# Nanobody variants against a bacterial nucleotidyltransferase

Target, a bacterial nucleotidyltransferase: MQTGLKNKIINIFEFTNEVNFNSFSKNRILQFAVIKNFEIIGEAANFLTNEFKEKYDEVNWRDIIGFRHVLVHGYYQINNEIVWKTIESDLLPLKNKVLALISDFE

Starting nanobody, numbered sequentially along the chain: QVQLQESGGGLVQAGGSLRLSCAASGTSISNYPMGWYRQAPGKEREFVATIGLLGSTNYADSVKGRFTISRDNAKNTVYLQMNSLKPEDTAVYYCAVELGLDPDYNYWGQGTQVTVSS

All structures were computed, and each effect came from comparing predicted interfaces rather than from measurement.

1. G100L/L101I changed neighbouring CDR3 residues. G100 had grazed target E81, I82 and K85, while L101 lay against target F21, E81 and K85 and made a backbone hydrogen bond to E81. On this prediction, the pair would make binding much weaker than in the starting baseline. No reliable pose emerged. Added bulk at 100 or branching near the backbone at 101 may have disturbed the loop.

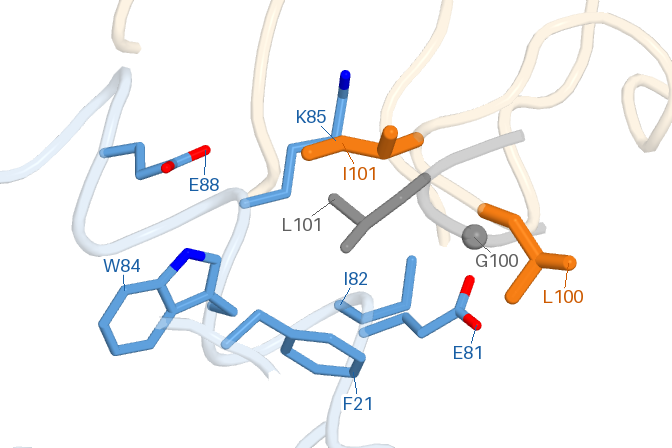
G100L/L101I overlaid on the earlier pose near target F21, E81, I82 and K85, with old side chains gray, new ones orange and target residues blue. Each close-up shows one of several predicted models, with close polar atoms joined by dashes; the discussion ignores those that don't recur across predictions.

2. G52Y replaced a CDR2 glycine that only brushed target D90. Relative to the baseline, it made the predicted interaction stronger, and it was kept. The tyrosine rested on target S89, probably covering helix surface that glycine left bare. Elsewhere, binder G100 gained a backbone hydrogen bond to target K85, while binder P33 lost contact with K85 and binder S56 lost its bond to the target D90 backbone.

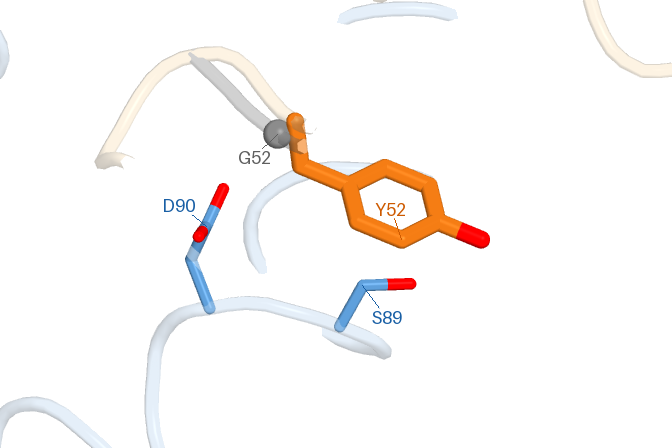
G52Y beside target S89 and D90.

3. L53F altered a CDR2 leucine that sat against target F67 and I82, its backbone hydrogen-bonded to target D90. With this mutation, the model showed far looser binding and no dependable pose. Both residues are hydrophobic, so the rigid, larger ring was probably a poor fit for the space.

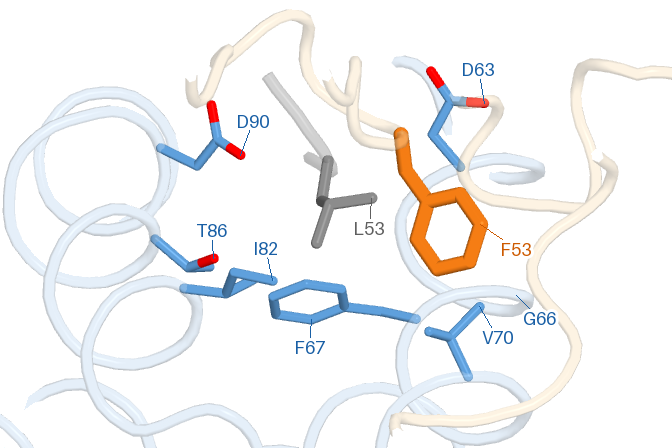
L53F among target F67, I82, T86 and D90.

4. Y52M/L101T exchanged the tyrosine on target S89 and the leucine on target F21, E81 and K85. Predicted binding was severely impaired, and the nanobody could not be placed with confidence. Losing the ring at 52, the hydrophobic reach at 101, or both could account for this.

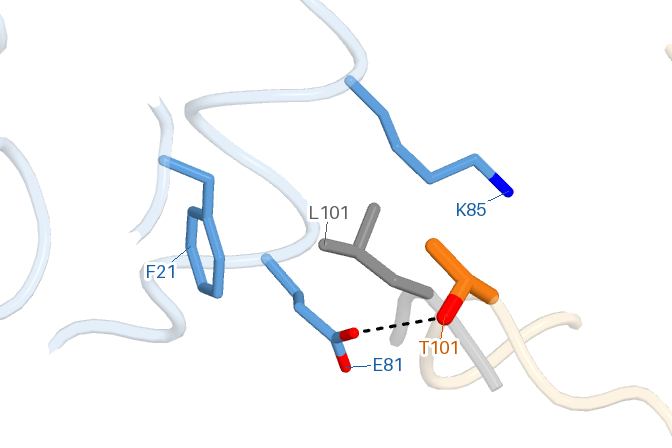
L101T near target F21, E81 and K85.

5. L54D/S56L changed CDR2 at two points. L54 had nestled among target F38, I64, F67, T86 and D90, and S56 had hydrogen-bonded to target D90 and the S89 backbone. The prediction was for much weaker binding, without a credible pose. Aspartate would bring negative charge into a largely hydrophobic site beside target D90, and leucine has no side-chain hydrogen bonds to offer. Either may have been costly.

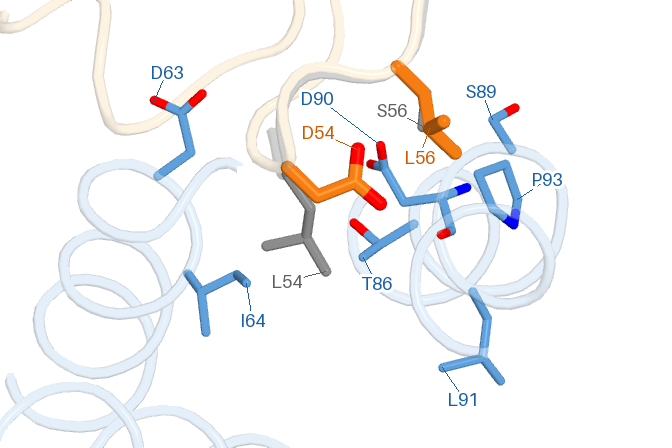
L54D/S56L overlaid on the earlier pose near target I64, T86, S89 and D90.

6. G55Y/G100Y replaced two glycines whose backbones hydrogen-bonded to the target, G55 to D90 and G100 to K85. Compared with the baseline, the modelled interaction was far weaker, and no pose could be trusted. Glycine allows tight turns and close approach, which a bulky ring might prevent, though the two sites were not tested separately.

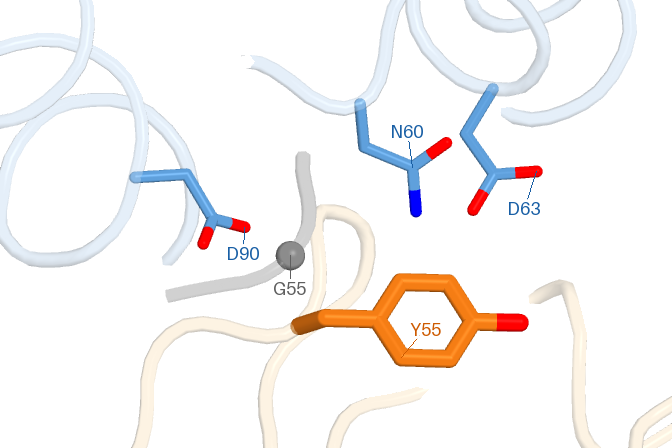
G55Y near target N60, D63 and D90.

7. P33S/G100L changed a CDR1 proline touching target I82 and the glycine bonded to target K85. Introducing them gave much looser computed binding and left the pose uncertain. G100L had also featured in variant 1, which made it a suspect, but losing proline's rigidity and nonpolar contact could have mattered too.

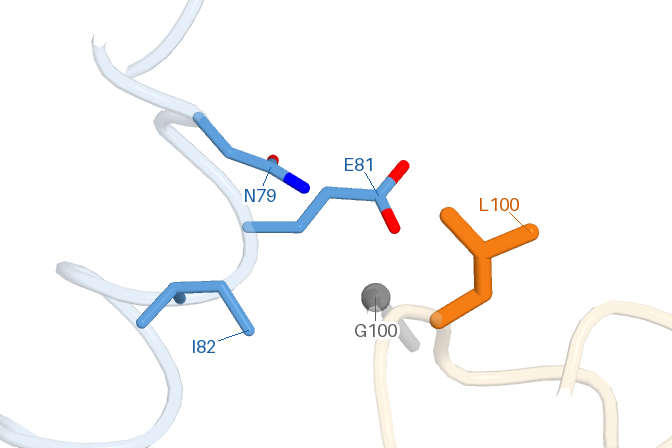
G100L overlaid on the earlier pose near target N79, E81 and I82.

8. S30M/N31Q lengthened two CDR1 residues that had scarcely reached target V70. Predicted binding was improved, and the pair joined the baseline. Q31 now lay against V70, while M30 lightly touched target G66 and V70. The longer side chains probably closed a gap, although their shares of the gain were unknown.

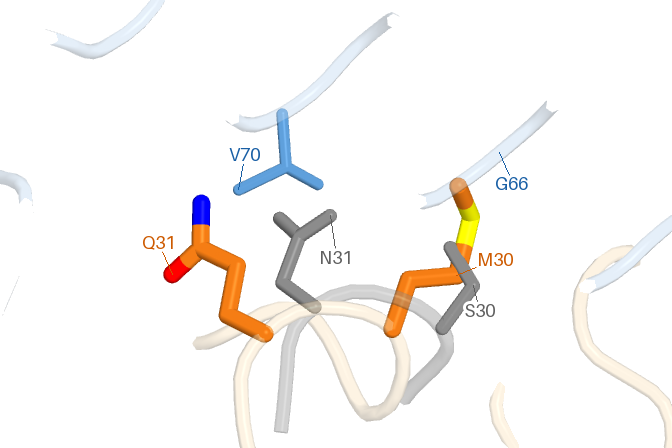
S30M/N31Q beside target G66 and V70.

9. Y52V shortened the residue resting on target S89. On this prediction, binding would be much weaker, and no convincing pose was found. Valine branches next to the backbone and lacks tyrosine's reach. Since glycine had supported a pose here, awkward shape was a likelier cause than lost contact alone.

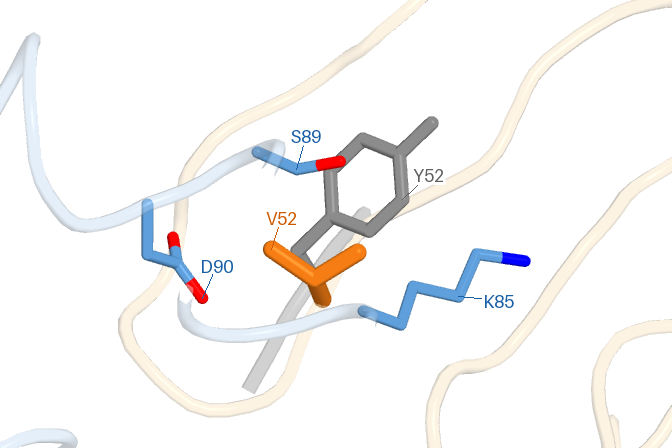
Y52V near target K85, S89 and D90.

10. Y32Q/G55E replaced a CDR1 tyrosine lying on target I82 and the glycine bonded to target D90. Against the baseline, the predicted interaction was far weaker, with no reliable placement. Glutamine gave up an aromatic surface, while glutamate added bulk and negative charge near target D63 and D90. Either could explain the loss.

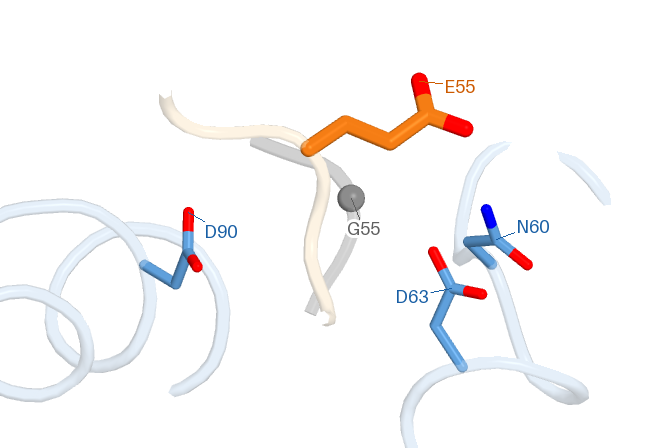
G55E near target N60, D63 and D90.

11. L54V trimmed the leucine surrounded by target F38, I64, F67, T86 and D90. The model showed much looser binding and did not settle on a pose. Hydrophobicity alone was evidently insufficient: the shorter, branched valine probably could not reach into the pocket.

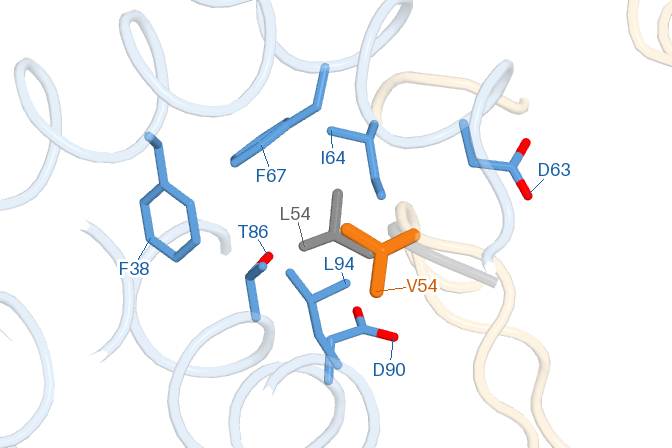
L54V overlaid on the earlier pose among target F38, I64, F67, T86 and D90.

12. Q31Y/E98M changed the glutamine on target V70 and a CDR3 glutamate that formed a salt bridge with target K85. Predicted binding was greatly impaired. Y31 reached target V70, G74 and Q77, but M98 merely grazed target I82, and binder L101 lost contact with target F21 and W84. The missing salt bridge and looser CDR3 packing probably outweighed the extra CDR1 contact.

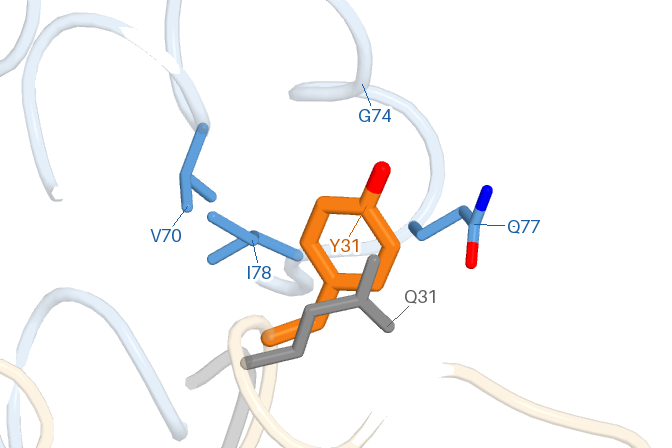
Q31Y near target V70, G74 and Q77.

13. L54M/S56N changed the leucine in the target F38/I64/F67 pocket and the serine hydrogen-bonded to target D90. The prediction was for stronger binding, and both mutations were carried forward. M54 kept the leucine's contacts. N56 gave up the side-chain bond to D90 but bonded to the target S89 backbone and touched target P93. On the binder, M30 also settled on target V70, Y52 reached target K85, and G55 gained a backbone bond to target N60. Flexible methionine and polar asparagine may together have seated the loop better.

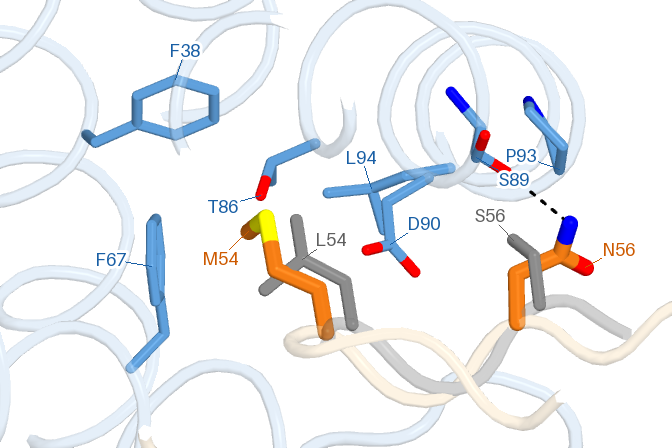
L54M/S56N among target F38, F67, S89, D90 and P93.

14. L99M altered a CDR3 residue whose backbone hydrogen-bonded to target N79. Relative to the baseline, it strengthened the predicted interaction and was retained. M99 kept that bond, while binder L101 lost its backbone bond to target E81 and its contact with target K85. The contacts did not explain the gain.

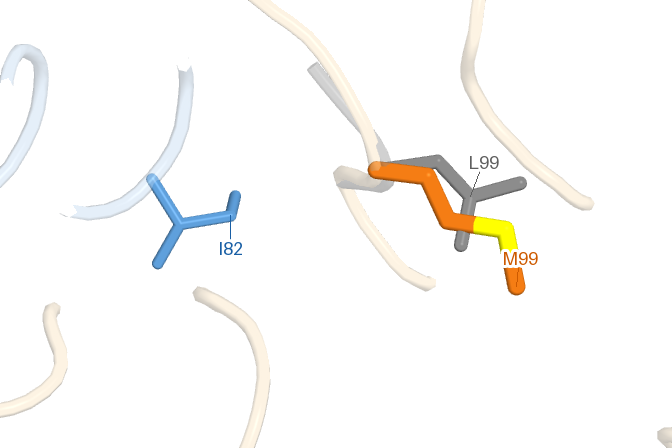
L99M near target I82.

15. Y52Q replaced the ring lying across target K85 and S89. With it, computed binding was looser. Q52 touched target S89 and D90 but not K85, and binder L101 regained the contacts lost in variant 14. Glutamine probably covered this stretch of helix less well than a flat ring.

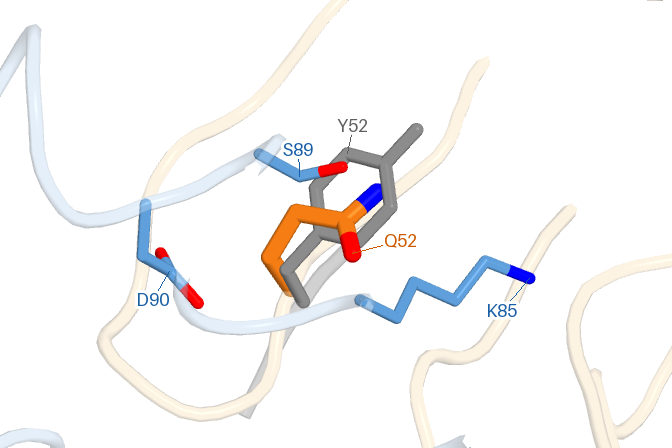
Y52Q beside target K85, S89 and D90.

16. Y52W/G100Y enlarged the tyrosine on target K85 and S89 and the glycine bonded to K85. Predicted binding was impaired. W52 spread over target K85, T86, S89 and D90, but Y100 made no lasting contact. Binder E98 lost its salt bridge and P33 its contact with target K85, and binder G55 lost its bond to target N60. The added bulk may have displaced these partners.

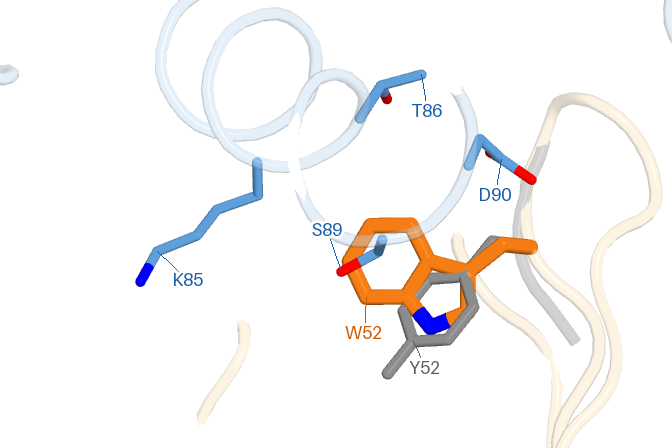
Y52W beside target K85, T86, S89 and D90.

17. Y52W/L53I changed the same tyrosine and the leucine against target F67 and I82. On this prediction, the pair would make binding much weaker. I53 kept the leucine's contacts and W52 added target D90, but binder E98 and P33 again lost their interactions with target K85. That recurrence suggested tryptophan disturbed the packing around K85, although isoleucine's shape may have added to the cost.

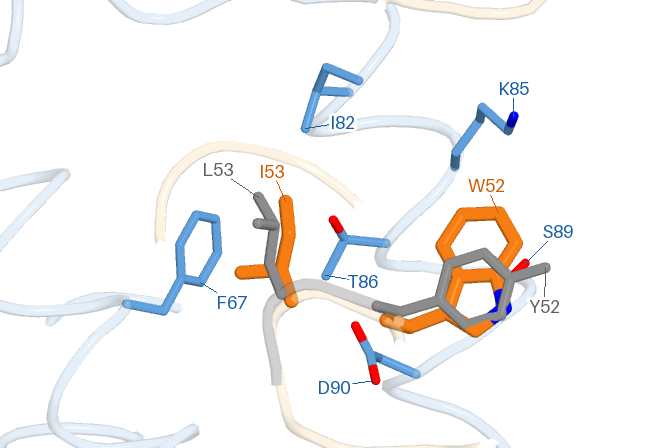
Y52W/L53I among target F67, I82, K85, S89 and D90.

18. N56H/G100R replaced the asparagine contacting target S89, D90 and P93 and the glycine bonded to target K85. The predicted interaction was neither appreciably stronger nor weaker, so the baseline stood. H56 lost the bond to the S89 backbone, while R100 kept the K85 bond and formed a salt bridge with target E81. Gain and loss may have cancelled, and position 100 could evidently hold a long side chain.

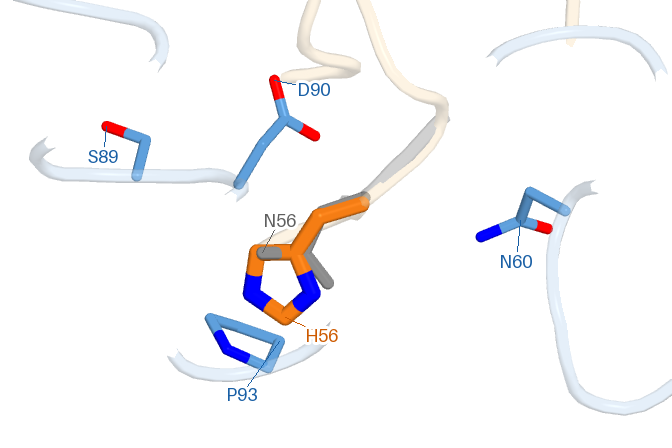
N56H near target S89, D90 and P93.

The best design was variant 14, carrying S30M/N31Q/G52Y/L54M/S56N/L99M. Its predicted binding was far better than at the start, with moderate confidence in the modelled interface.

Final sequence: QVQLQESGGGLVQAGGSLRLSCAASGTSIMQYPMGWYRQAPGKEREFVATIYLMGNTNYADSVKGRFTISRDNAKNTVYLQMNSLKPEDTAVYYCAVEMGLDPDYNYWGQGTQVTVSS

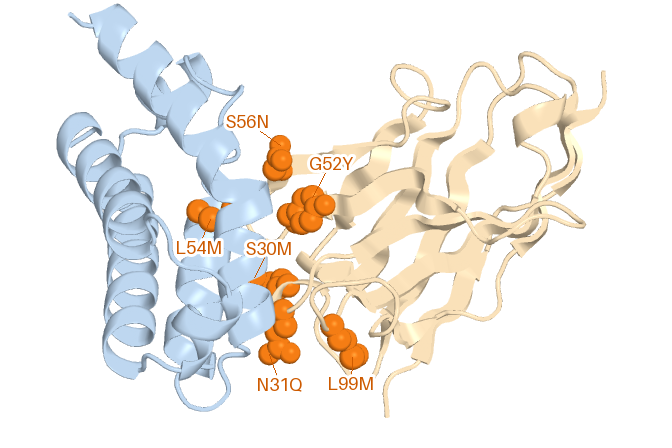
The final complex, with the target pale blue, the binder pale orange and side chains that differ from the start as orange spheres.

Overall, the predictions favored a closely fitted CDR2 whose backbone at 53 to 56 hydrogen-bonded to target D90. Binder position 54 suited methionine or leucine in the target F38/I64/F67 pocket, and 53 suited leucine against target F67 and I82. Tyrosine did best at 52, across target K85 and S89, with a polar residue at 56 and glycine at 55.

Around this core, the favored design kept salt bridges from binder E98 to target K85 and from framework R71 to target D63. It placed binder L101 on target F21 and E81, Y32 on target I82 and P33 on target K85. The longer M30/Q31 pair near target V70 also helped the prediction, as did M99 for unclear reasons.

The predictions argued most directly against phenylalanine at binder position 53, valine at 52 or 54, and glutamine at 52. Paired mutations also cast doubt on tryptophan at 52, aspartate at 54, any replacement of G55, bulky uncharged residues at 100 and β-branched residues at 101. Wherever the salt bridge between binder E98 and target K85 was lost, extra contacts elsewhere failed to rescue predicted binding.